Biochemist: The target is an ArnR1-like winged helix-turn-helix domain-containing protein from Virgibacillus.

Target sequence: MKTGKEIKKQNNLNLIEVSILVNLRKHRGRLVTVDLISKNPEDQTLIHKYIDGLVKKEFVEKIGEDAYRLSVHGAKLELLQA

Starting minibinder: SGGLTMTGEEIVELAREEDRTATEVKFVFKNFADSPELSPEVRDRLAERFMEIYDRVVAEEEAAAAANQ

Predicted structure:
């Protein structure tokens, strides 16, 4: 069984990246825009700064110019059931 | 619990290690506090830990700004 700390370490993720993934899990694979992740403009700046790194690492898919969802790889981080 | 859960203590420890700003710490806590995997009691303890980190980070940022005056 893996915890968030172990998943973060094993996947070379920082806290901001993990926090974005936690948010995207709430949307259960639906496409979302950054403003659906947070309505707070300061949060949106932070998300834009880090979310493309998650796309590069293949945990997140970017569709078009402004929509994101968990990739198959990112969704697999939920294999350990509660 | 599975997946991306962390305790408040783990979040505090990692935020310190990564040298996170107050804005970043607030973002982390908001996303974990709304997690459906946490009980109400764990959420309350997480909020208490958040305030400790947040107050410290704000104080450090204010001191740095003052030194730059």

Structural biologist: All the structures and outcomes we discuss are computed, not measured.

Biochemist: What do the binder replacements Gly2Leu, Thr5Asn, Leu14Ala and Leu38Phe do?

Structural biologist: Gly2 and Leu38 hardly engage the target, Thr5 pairs backbones with target Gly4, and Leu14 rests against target Lys8 and Leu15. The modelled interface improves, making this candidate the incumbent, the design we build on. The pose shifts: binder Asn5 and Met6 form backbone hydrogen bonds along the target's tail at Glu78, Leu79 and Gln81. Binder Leu2 pairs with target Leu13, and Phe38 meets target Leu80. Engaging the tail probably helps, though no single replacement can take credit.

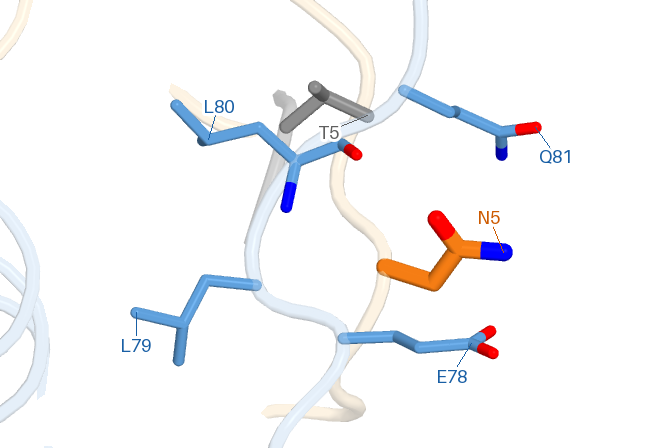
Thr5Asn by target Glu78 to Gln81, with the old binder overlaid on the new pose (old side chain gray, new orange, target residues blue). Each close-up shows one of several predicted models, with close polar atoms joined by dashes; a bond that most other predictions lack is treated as absent in the text.

Biochemist: And Leu2Ala, Met6Ile, Glu18Arg and Asp34Lys?

Structural biologist: Leu2 and Met6 make those backbone bonds, Glu18 hydrogen-bonds to target Leu15's backbone, and Asp34 forms a salt bridge with target Lys26. The calculation strongly disfavors this candidate. No reliable pose emerges, perhaps because of the two charge reversals.

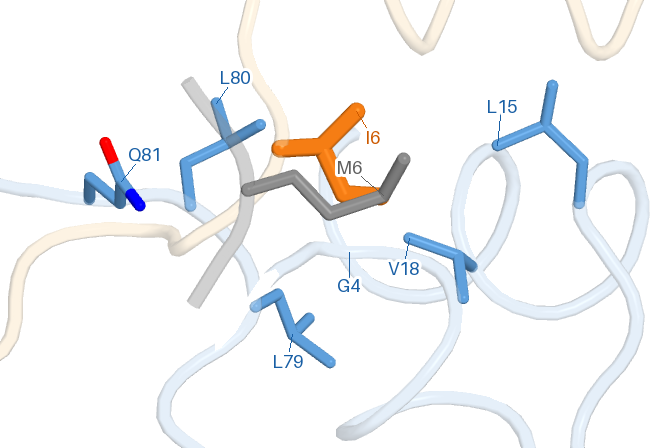
Met6Ile among target Leu15, Val18, Leu79 and Gln81.

Biochemist: What about Glu37Ser alone?

Structural biologist: Glu37 forms a salt bridge with target Arg25 and touches target Leu80. The replacement is expected to hurt. Serine holds no steady contact, and the pose shifts, losing bonds to the tail. Glutamate's reach and charge probably steady that arrangement.

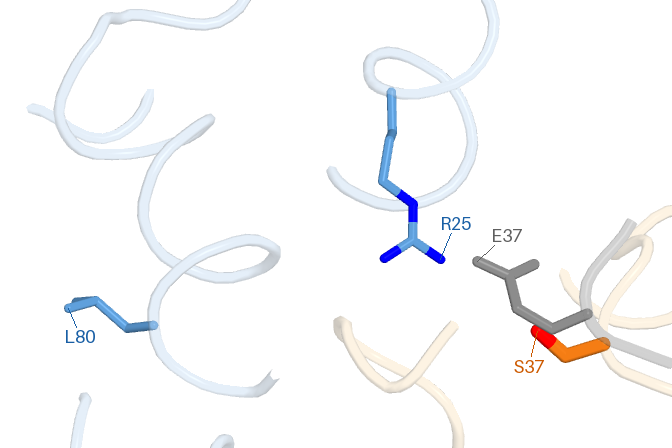
Glu37Ser beside target Arg25 and Leu80.

Biochemist: How about Leu2Lys, Asn5Gly, Glu18Asn and Phe27His?

Structural biologist: Leu2 and Glu18 touch target Leu15, Asn5 holds the tail, and Phe27, on the binder's second helix, nestles among target Ile16, Ile20, Leu46 and Ile47. The modelled interface deteriorates sharply, leaving the binder's placement uncertain. Polar histidine plausibly suits that greasy patch poorly, but its effect isn't isolated.

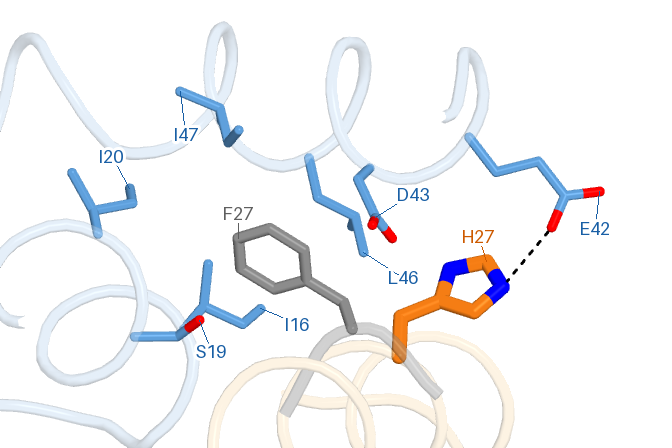
Phe27His among target Ile16, Ile20, Leu46 and Ile47.

Biochemist: Leu2Phe with Asp34Glu?

Structural biologist: Leu2 lies along target Leu13 to Leu15, and Asp34 pairs with target Lys26. This candidate is expected to reduce affinity. Glu34 keeps the salt bridge, but Phe2 only grazes the tail, and binder Asn5 returns to target Gly4 in a shifted pose. The bulkier ring may be responsible.

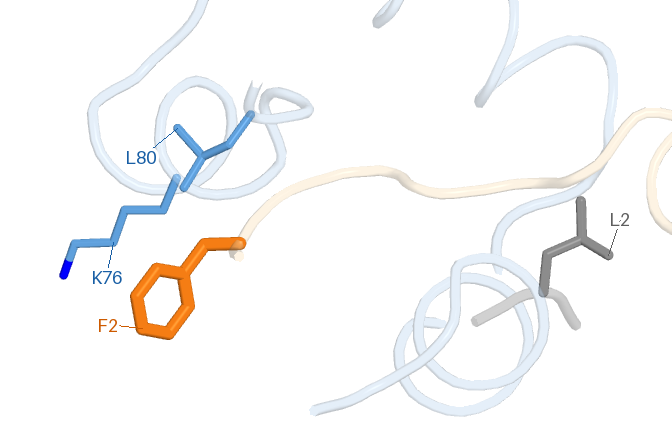
Leu2Phe near target Lys76 and Leu80, with the old binder overlaid on the new pose.

Biochemist: What happens with Ser1Gln and Lys30Ser?

Structural biologist: Ser1 hydrogen-bonds to target Asn12, while Lys30 bonds to target Ser38 and pairs with target Asp43. The modelled interface deteriorates. Both new residues merely brush the target, so the lost polar interactions are a likely cause.

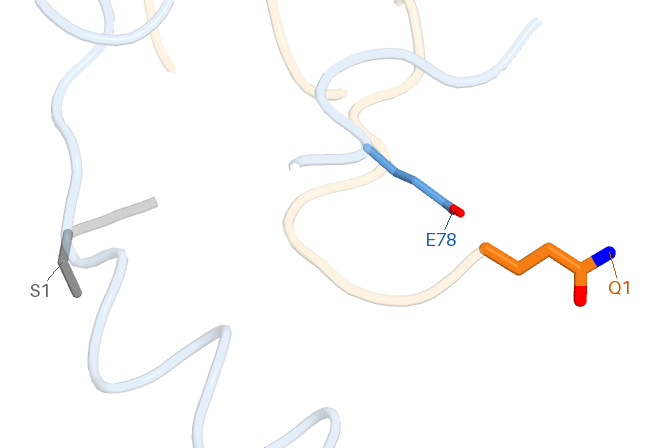
Ser1Gln near target Glu78, with the old binder overlaid on the new pose.

Biochemist: And Leu2Ile, Leu4Glu, Glu24Phe and Glu37Trp?

Structural biologist: In order, the old residues contact target Leu13 to Leu15, Leu77, Ile16 and Leu46, and Arg25 and Leu80. These replacements are expected to hurt badly. Without a dependable pose the cause is unclear, although removing binder Glu37 is already unfavorable with serine.

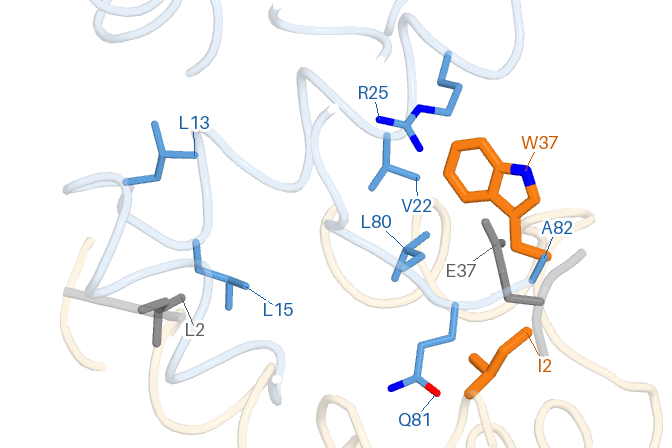
Glu37Trp and Leu2Ile with target Leu13, Leu15, Arg25 and Leu80.

Biochemist: What does Phe32Met do?

Structural biologist: Phe32, on the second helix, sits against target Leu15, Val18, Ser19, Val22 and Leu80. Methionine is favored by the calculation and joins the incumbent. It keeps those partners except Leu15, so the gain may come from a flexible chain fitting more comfortably than a rigid ring.

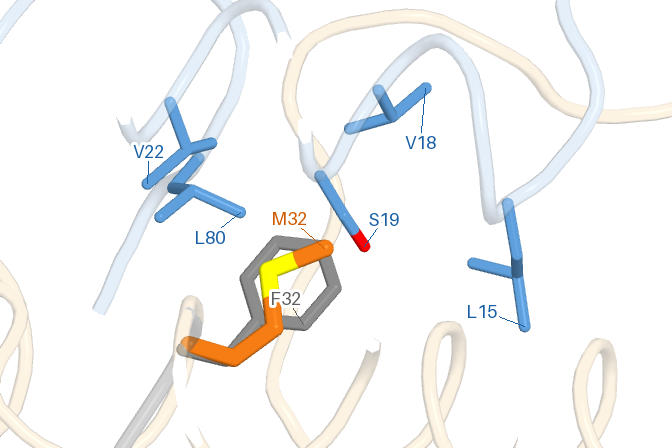
Phe32Met among target Leu15, Val18, Ser19, Val22 and Leu80.

Biochemist: Take Leu2Gly, Asn5Phe, Arg20Ala and Arg43Gln.

Structural biologist: Leu2 now only grazes the target, and Arg43 has no steady partner there. Asn5 holds the tail, while Arg20 touches target Ile16 and hydrogen-bonds to target Tyr50. Affinity is expected to fall greatly. Phe5 turns to target Gly4 and Ile7, and the other new residues make no lasting contact. Losing both the tail bonds and the arginine's contacts probably matters.

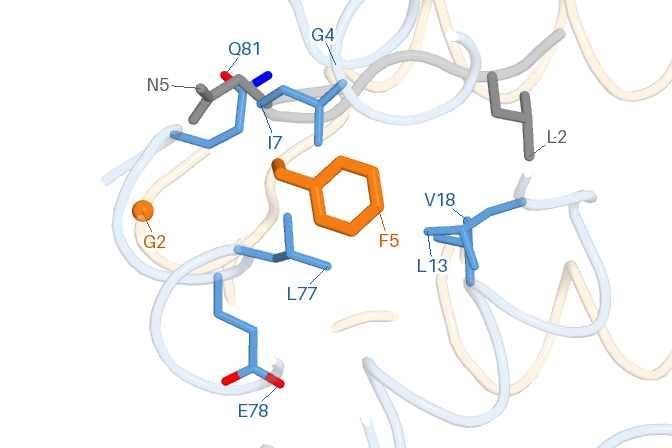
Asn5Phe and Leu2Gly with target Gly4, Ile7, Glu78 and Gln81.

Biochemist: What of Leu2Ile, Met32Leu, Asp34Val and Phe38Leu?

Structural biologist: Leu2 skims target Asn11, Met32 and Phe38 both reach target Leu80, and Asp34 pairs with target Lys26. The modelled interface deteriorates markedly. Leu32 retains target Val18, Ser19 and Val22, but both Leu80 contacts and the salt bridge disappear. The leucines may be too short to support the tail.

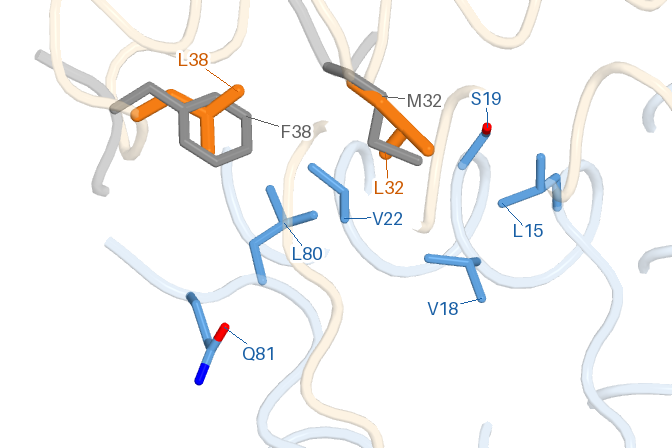
Met32Leu and Phe38Leu by target Val18, Val22 and Leu80.

Biochemist: And Lys30Arg by itself?

Structural biologist: Lys30 forms a salt bridge with target Asp43. Arginine is heavily disfavored by the calculation. The bridge survives, yet binder Asn5 loses its hydrogen bonds to the tail. The local contacts don't explain this.

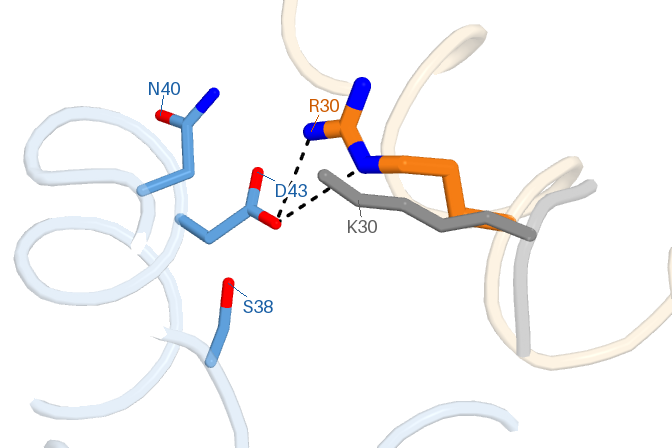
Lys30Arg beside target Ser38, Asn40 and Asp43.

Biochemist: How do Arg20Leu, Lys26Arg, Met32Lys and Phe38Pro fare?

Structural biologist: Binder Lys26 has no steady target contact, Arg20 bonds to target Tyr50, and Met32 and Phe38 cover largely hydrophobic surface, including target Leu80. This candidate is expected to hurt considerably, and it yields no trustworthy pose. Burying a charge at binder position 32 could contribute.

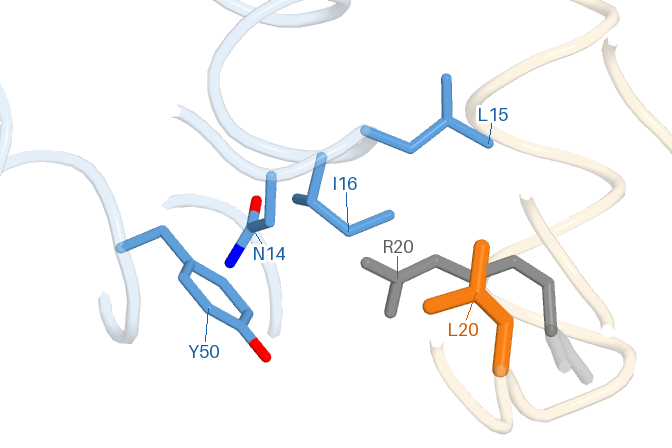
Arg20Leu near target Ile16 and Tyr50.

Biochemist: Thr23Val with Val42Asp?

Structural biologist: Thr23 hydrogen-bonds to target Glu42, while binder Val42, on the third helix, has no steady target contact. The pair is expected to enhance affinity and becomes part of the incumbent. Val23 rests against target Glu42 without the hydrogen bond, and binder Asp42 stays unengaged. These contacts offer no clear explanation, and neither replacement is isolated.

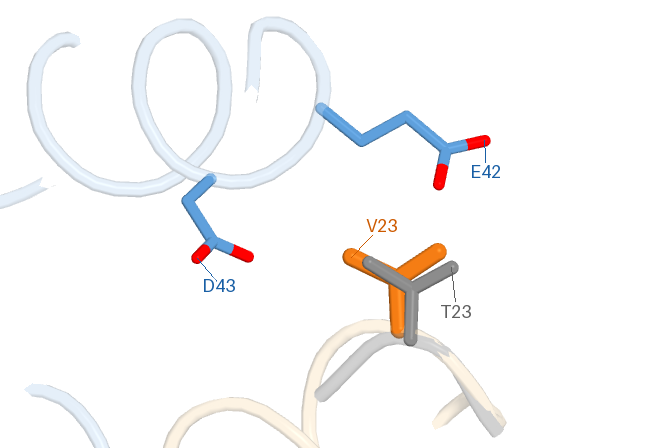
Thr23Val beside target Glu42 and Asp43.

Biochemist: Consider Leu4Lys, Gly8Asn, Glu18Ile and Lys30Ser.

Structural biologist: Leu4 now tucks among target Lys8, Leu13, Val18 and Leu79. Gly8 grazes target Gln81, Glu18 bonds to target Leu15, and Lys30 pairs with target Asp43. The modelled interface deteriorates severely, with no convincing pose. Putting charge in a hydrophobic niche while removing polar anchors is a plausible cause.

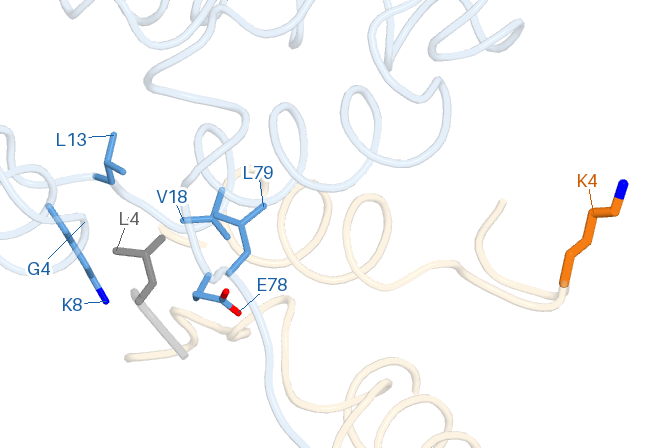
Leu4Lys among target Lys8, Leu13, Val18 and Leu79, with the candidate overlaid on the incumbent's pose.

Biochemist: What about Met6Tyr and Met32His?

Structural biologist: Met6 touches target Leu15 and bonds to the tail, while Met32 contacts target Val18 and Ser19. The calculation strongly disfavors the pair and cannot place the binder reliably. Rigid, more polar rings may fit poorly at either site.

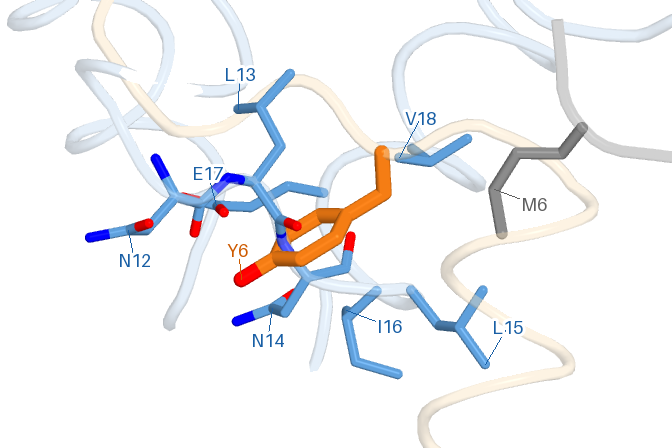
Met6Tyr by target Asn12 to Val18, with the candidate overlaid on the incumbent's pose.

Biochemist: And Leu4Ile?

Structural biologist: Leu4 fills its niche and pairs backbones with target Glu78. Predicted affinity is essentially unchanged, so the incumbent stays. Ile4 keeps only target Leu79, and the contacts don't explain why that costs so little.

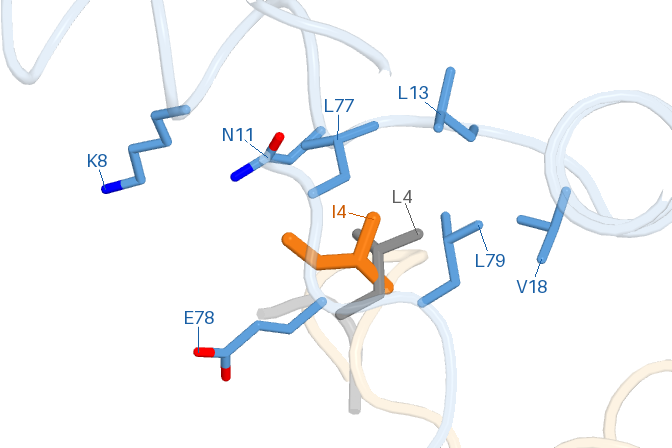
Leu4Ile among target Leu13, Val18, Glu78 and Leu79.

Biochemist: Which design comes out best overall?

Structural biologist: The one carrying Gly2Leu, Thr5Asn, Leu14Ala, Thr23Val, Phe32Met, Leu38Phe and Val42Asp. Its interface is confidently modelled and greatly improved over the start.

Final sequence: SLGLNMTGEEIVEAAREEDRTAVEVKFVFKNMADSPEFSPEDRDRLAERFMEIYDRVVAEEEAAAAANQ

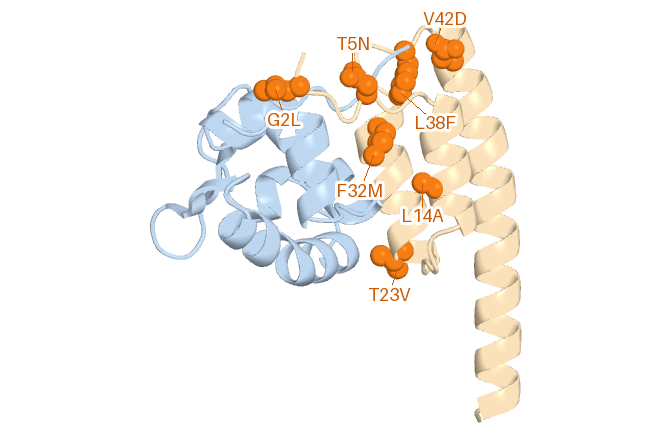
The final complex, with the target pale blue, the binder pale orange and side chains that differ from the start as orange spheres.

Biochemist: So what does this target want from a binder?

Structural biologist: The predictions favor a hydrophobic center, with binder Phe27 against target Ile16, Ile20, Leu46 and Ile47, and flexible Met32 against target Val18 and Ser19. They also favor backbone pairing between binder Leu4, Asn5 and Met6 and the target's tail, with binder Phe38 covering target Leu80. Binder position 4 accepts leucine or isoleucine.

Around that center, the favored designs keep binder Glu37 and Asp34 opposite target Arg25 and Lys26, and lysine rather than arginine at binder position 30 for target Asp43. Binder Glu18 and Arg20 supply hydrogen bonds to target Leu15 and Tyr50.

The predictions argue against loosening the tail, removing those salt bridges, or putting charged or polar groups at the hydrophobic sites. The evidence is most direct at binder positions 4, 30, 32 and 37, where replacements appear singly. Elsewhere it rests on combined changes and modelled contacts.